The target is a phage tail terminator family protein from Aeromonas: MLEAAIIKIIKTSLNIDAYLGMVPEKAKRPALAMLTLNTTCRGSIERTETQRRDVIITFKVHANSTMEAKQIQAKLTRLFGDNFFDQDGIDYRYEMITTVVGANDTFAGTDYTASVDVHFNITETPLQ

The starting binder is a nanobody, numbered sequentially along its chain: EVQLVESGGGLVQAGGSLRLSCVASGITISNAIMAWYRQPPGNERDWVATIIDESTTYADSVKGRFTVSRDNAKNTLYLQMNSLEPEDTATYYCWDLNRNIWGQGTLVTVSS

Predicted complex (target, then binder):
């Protein structure tokens, strides 16, 4: 699964846990919530051995302070800003070209949040 | 062709130190996200440390005892391991996270 490969990249690079959709209430901070949007599929409905996708993922930083949230936002921007990753998922090899397409500050109530929007240009090849 | 080759493993007594090296060929690692993993006997690979540019991160179990560094002129990644404990016994691997290239590993055995 693509998201599992991305979670591993973040854990290895930043030692931060990332979660699909929302950070669990009891999870250790800092943590990331991931919202995956598949904005573009290539136009073939044919099952090929290699497929290409364009995906935008929003990473919402949940931190213990505004300063920490901004520091993690900067680290995410550096990690995914004009970078590439070749990773094995469960069923596919993922070759990813990453670009940061937005970064925002969000302060709502008691939440210390910042976000980074990343475009993933993905080539996925089935694993044997 | 691209290779990562680890060296510096061996037998060491608890409390001792070792320095592991990972020499890269066929690629330049200065801009790569490089990590050390270890696989204890009969267990899965565990993350140890990562270096991105000049920034380093460590697993809680090794923080304060291990230091990752790299020498860009020698295209080499290092892991300095101090205050070794029997629980540090494992095969140590270097990993280029960007390219998904692993070394073959070097065995570290820490005896009581």

All structures and binding effects described here are computed predictions, not measurements.

In the binder's CDR3, Leu97 rests against target Ile9, Thr12 and Phe85 and makes a backbone hydrogen bond to Gln87, while Arg99 lies against target Phe84. Is this binder improved by Leu97Val + Arg99Val? It appears not; predicted binding worsens sharply, and no reliable bound arrangement emerges. Valine may be too short to reach these partners, though either substitution could be responsible.

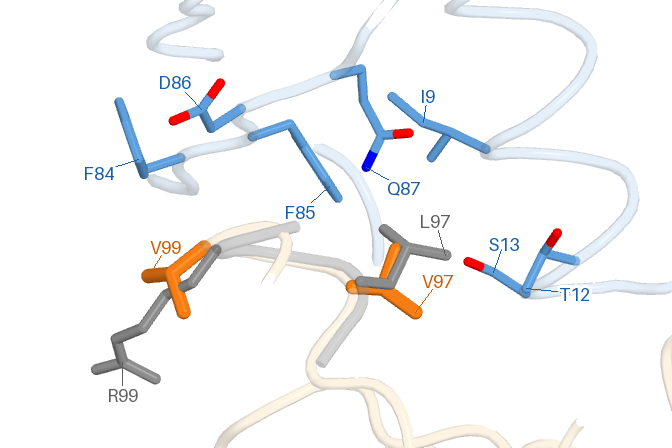
Leu97Val + Arg99Val near target Ile9, Thr12, Phe84 and Phe85, with old side chains gray, new ones orange and target residues blue. Only one of the repeated predictions is pictured each time, with dashes for its possible hydrogen bonds; the discussion ignores those that don't recur across predictions.

Thr50 in CDR2 touches target Thr12 and hydrogen-bonds to its backbone. Does Thr50Ser enhance binding? Yes, it is predicted to, and this candidate becomes the incumbent. Serine keeps the hydrogen bond without the packing. Binder Tyr37 also stops packing against Thr12, while binder Ile52 gains target Leu79. Removing a methyl group probably lets the binder settle more comfortably against this helix.

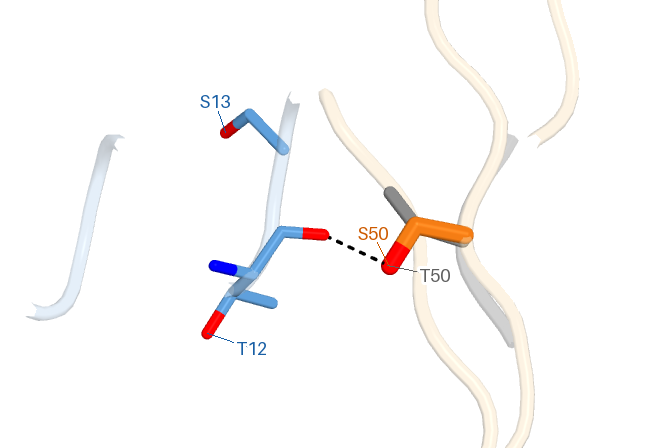
Thr50Ser beside target Thr12 and Ser13.

Ser50 now holds the backbone of target Thr12, and Leu97 still meets target Ile9, Thr12, Phe85 and Gln87. What's the verdict on Ser50Asn + Leu97Tyr? Unfavourable, with much weaker predicted binding and no dependable model of the complex. Both replacements are larger, so crowding around Thr12 is plausible, but their effects cannot be separated.

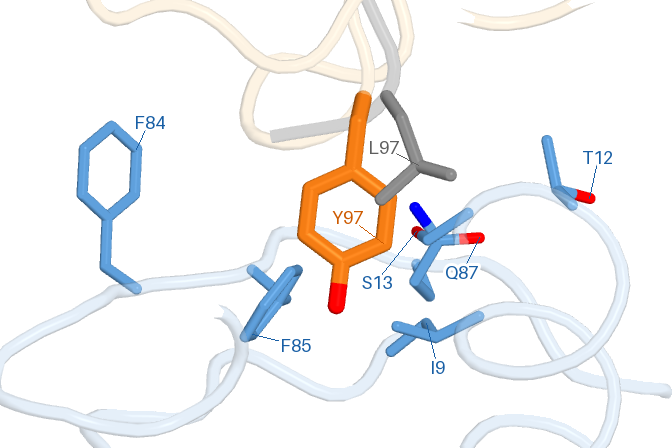
Leu97Tyr, overlaid on the earlier design's pose, near target Ile9, Thr12 and Phe85.

Ser55 in CDR2 has no lasting contact with the target. Is Ser55Trp expected to keep, gain or lose binding? It is likely to gain binding, and the candidate becomes the incumbent. Tryptophan lies against target Lys75 and Arg78, and binder Thr57 picks up target Asn15. A broad aromatic ring suits the long hydrocarbon stems and positive charges of lysine and arginine, which probably explains the gain.

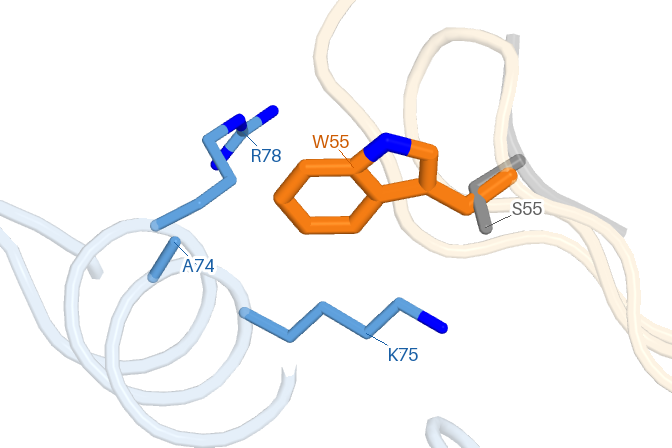
Ser55Trp beside target Ala74, Lys75 and Arg78.

Asn100 in CDR3 only grazes target Asp86, Gln87 and Asp88. Is the binder improved by Asn100Tyr? It appears not; modelled binding falls steeply. Tyrosine packs against these same residues and hydrogen-bonds to Asp88, and binder Trp47 and Thr57 gain contacts with target Thr12 and Ser13, respectively. However, binder Leu97 loses target Ile9 and Thr12. The ring may shift the binder, trading valuable nonpolar packing for less useful contacts.

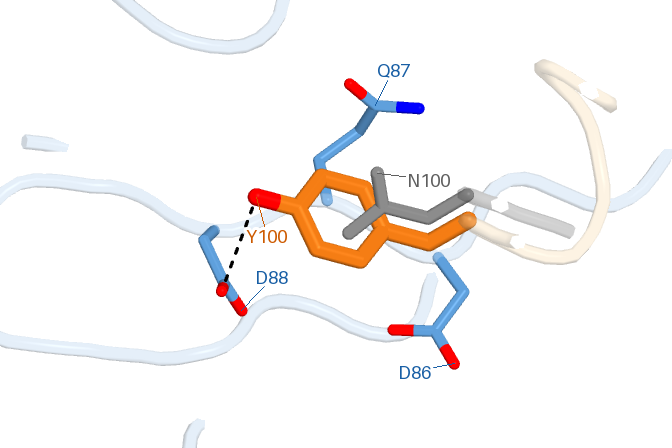
Asn100Tyr beside target Asp86, Gln87 and Asp88.

The incumbent's Trp55 covers target Lys75 and Arg78. Does Trp55Gly enhance binding? No, it reduces predicted binding. Glycine makes no persistent contact, and binder Ile52 loses its hold on Arg78. Since serine and glycine both trail tryptophan, the benefit seems to come from the large side chain itself.

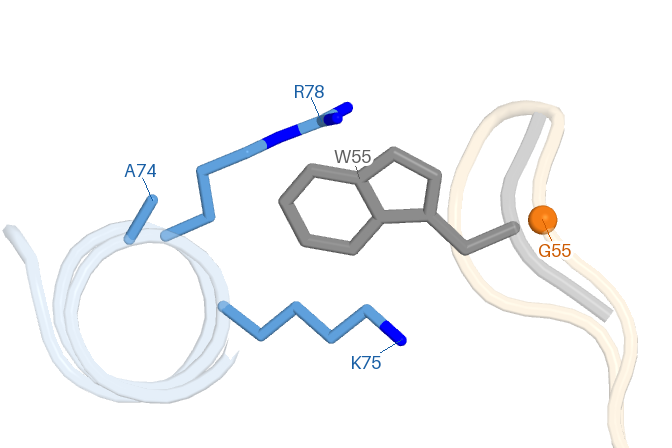
Trp55Gly beside target Ala74, Lys75 and Arg78.

In CDR2, Ser50 bonds to the backbone of target Thr12, and Asp53 sits against target Arg78 in a salt bridge. What's the verdict on Ser50Gln + Asp53Arg? Unfavourable: computed binding is far weaker, and the binder finds no convincing placement. Arginine would put a positive charge next to Arg78, and glutamine may overfill position 50. Either could account for the loss.

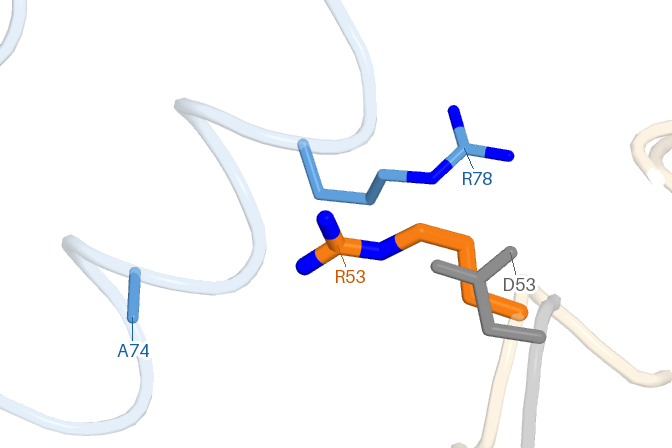
Asp53Arg, superimposed on the earlier design's pose, near target Ala74 and Arg78.

Asn31 in CDR1 hydrogen-bonds through its backbone to target Arg78. Should Asn31Pro keep, gain or lose binding? It is likely to keep it, and with no clear gain the incumbent stays. Proline merely brushes Arg78 and the hydrogen bond disappears, suggesting that this bond contributes little.

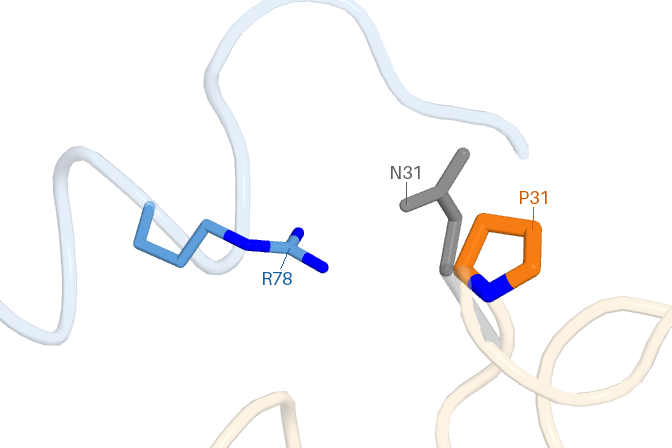
Asn31Pro beside target Arg78.

Thr57 in CDR2 rests on target Leu14 and Asn15. Is the binder improved by Thr57Tyr? It appears not; predicted binding hardly changes, so threonine stays. Tyrosine retains those partners, adds target Ser13 and hydrogen-bonds to target Lys75. There is evidently room for a ring, but the contacts do not explain why it brings no benefit.

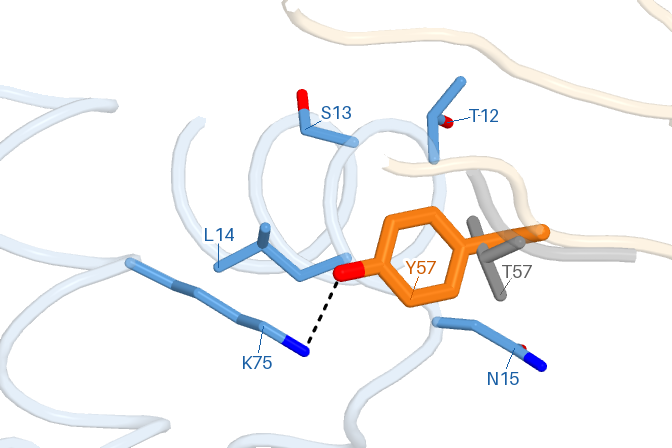
Thr57Tyr near target Ser13, Leu14, Asn15 and Lys75.

In CDR1, Ala32 makes no consistent target contact, while Ile33 touches target Ser13 and Phe85. Does Ala32Val + Ile33Val enhance binding? Yes, predicted binding improves, making this candidate the incumbent. Val32 still has no regular partner, Val33 keeps only Ser13, and binder Asn98 now reaches Phe85. The pair may reshape CDR1 so that CDR3 fits better, but neither substitution can be credited alone.

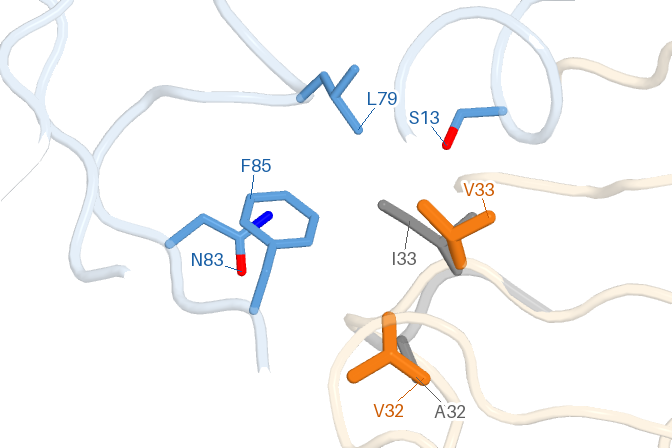
Ala32Val + Ile33Val near target Ser13, Leu79, Asn83 and Phe85.

Leu97 in CDR3 still nestles among target Ile9, Thr12 and Phe85, with its backbone bonded to Gln87. What's the verdict on Leu97Lys? Unfavourable, with a large predicted loss and no trustworthy bound structure. This time position 97 changes alone. Burying a charge in this mostly nonpolar patch is probably costly, and the earlier valine and tyrosine candidates are consistent with a need for leucine's size and shape too.

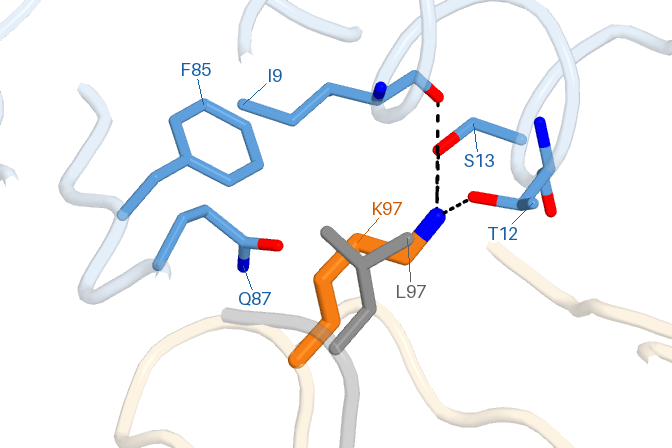
Leu97Lys near target Ile9, Thr12, Phe85 and Gln87.

The binder's Ser50 hydrogen-bonds to the backbone of target Thr12. Is Ser50Val expected to keep, gain or lose binding? It is likely to lose a great deal. Valine touches target Ser13 but has no hydroxyl for the bond. Binder Asn31, Thr57 and Trp95 also let go of target Arg78, Leu14 and Gln87, respectively. Together with serine's advantage over threonine, this suggests a tight site that wants a hydroxyl and little else.

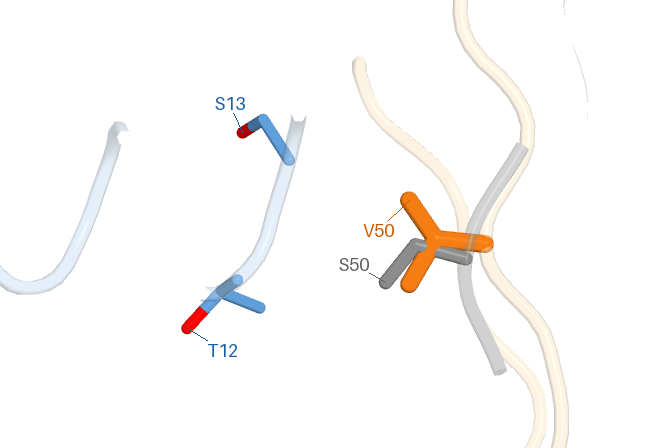
Ser50Val beside target Thr12 and Ser13.

Asn98 in CDR3 hydrogen-bonds to target Asn83 and the backbone of Phe84, lies against Phe84 and Phe85, and pairs backbone to backbone with Asp86. Is the binder improved by Asn98Pro? It appears not; modelled binding worsens. Proline preserves the Phe85 contact and Asp86 pairing but loses Asn83 and Phe84. Binder Arg99 also leaves Phe84, though binder Asn100 gains a bond to the Asp86 backbone. Asparagine's amide probably helps fasten the loop to this target strand.

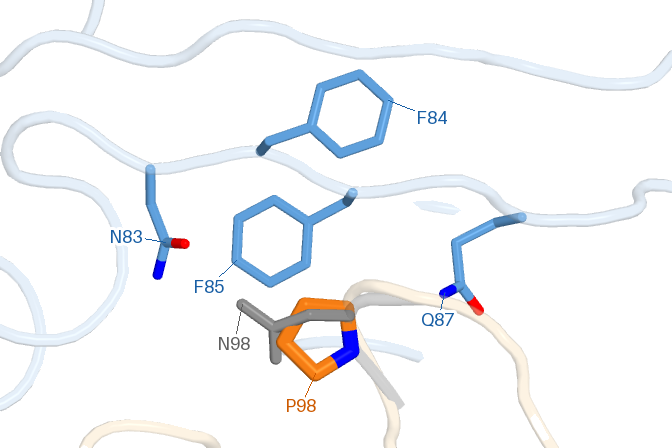
Asn98Pro near target Asn83, Phe84 and Phe85.

Tyr58 in CDR2 makes a backbone hydrogen bond to target Asn15. Does Tyr58Gln enhance binding? No, predicted binding is essentially unaltered, and the incumbent remains. Glutamine only skims Asn15, so neither the ring nor that bond seems important.

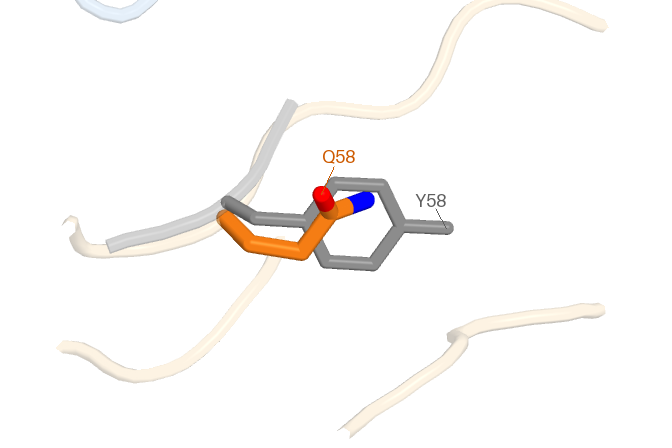
Tyr58Gln, with no target residue close enough to be drawn.

Arg99 in CDR3 leans on target Phe84. What's the verdict on Arg99Pro? Unfavourable: predicted binding drops heavily, leaving no well-defined complex. Proline removes the long side chain and constrains the backbone, which could disturb neighbouring Leu97 and Asn98 as well. The earlier candidate carrying valine here fits a need for reach, although it also altered Leu97.

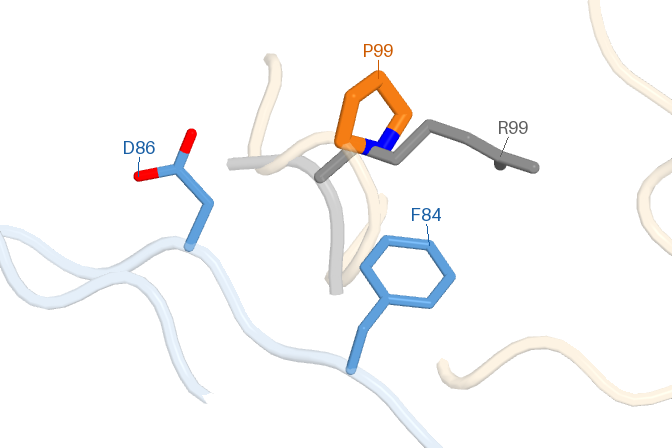
Arg99Pro, placed on the earlier design's pose, near target Phe84 and Asp86.

The binder's Val33 touches target Ser13, and its Ser50 bonds to the backbone of target Thr12. Should Val33Thr + Ser50Thr keep, gain or lose binding? It is likely to lose heavily. Thr33 scarcely reaches Ser13, while Thr50 keeps the bond and presses against Thr12. Binder Trp47 and Thr57 gain contacts along that helix, but binder Asn31, Leu97 and Asn98 lose target Arg78, Thr12 and Phe85, respectively. Threonine already trailed serine at position 50, and polarity at 33 may add to the cost.

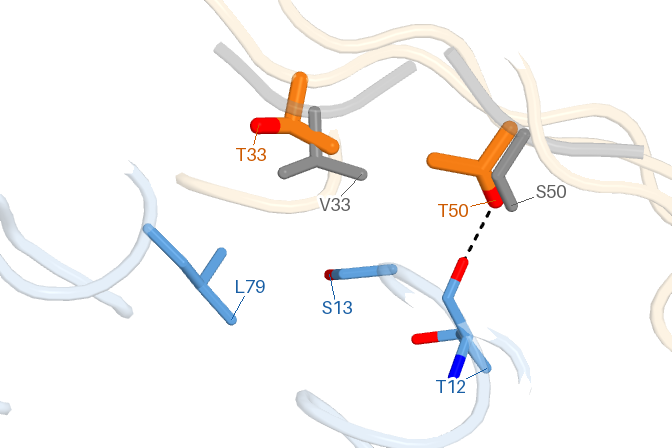
Val33Thr + Ser50Thr near target Thr12, Ser13 and Leu79.

In the incumbent, Asn100 rests against target Asp86. Is the binder improved by Asn100Phe? It appears not; computed binding is much weaker. Phenylalanine meets target Asp88 instead. Binder Trp47 gains target Thr12 and binder Trp55 gains target Ala74, but binder Asn31, Trp95 and Leu97 lose target Arg78, Gln87 and Ile9, respectively. As with tyrosine, a ring here seems to pull Leu97 out of place.

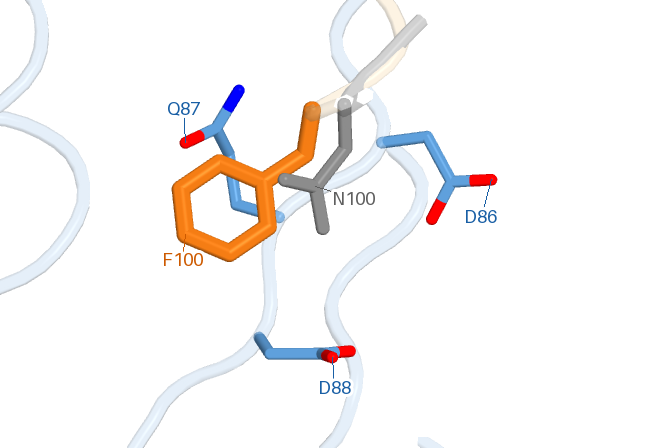
Asn100Phe beside target Asp86, Gln87 and Asp88.

The best design carries Ala32Val + Ile33Val + Thr50Ser + Ser55Trp. It is predicted to bind far better than the starting nanobody, with a confidently modelled interface: EVQLVESGGGLVQAGGSLRLSCVASGITISNVVMAWYRQPPGNERDWVASIIDEWTTYADSVKGRFTVSRDNAKNTLYLQMNSLEPEDTATYYCWDLNRNIWGQGTLVTVSS

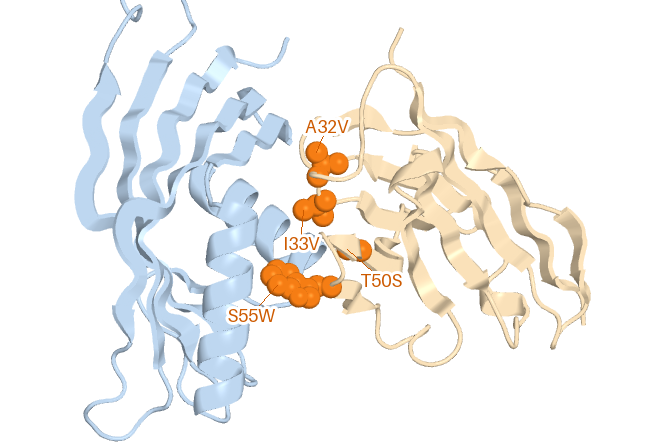
The whole final complex, with the target pale blue, the binder pale orange and side chains that differ from the start shown as orange spheres.

Against this target, the predictions favour a binder anchored by CDR3, with nonpolar Leu97 among target Ile9, Thr12 and Phe85, the Asn98 amide bonded to target Asn83 and Phe84, and the long Arg99 side chain against Phe84. Compact, polar Asn100 fares better than an aromatic ring beside target Asp86.

In CDR2, they favour serine's small hydroxyl-bearing side chain at position 50, facing the backbone of target Thr12, and a large aromatic at 55 over target Lys75 and Arg78. Asp53 offers Arg78 a complementary charge, though it is never changed alone. In CDR1, valines at 32 and 33 are favoured as a pair. Binder positions 31, 57 and 58 tolerate the substitutions tried without benefiting.

The predictions argue against extra bulk or a missing hydroxyl at binder position 50, a tiny residue at 55, lysine at 97, proline at 98 or 99, and rings at 100. Added contacts appear to be a poor trade when they loosen Leu97.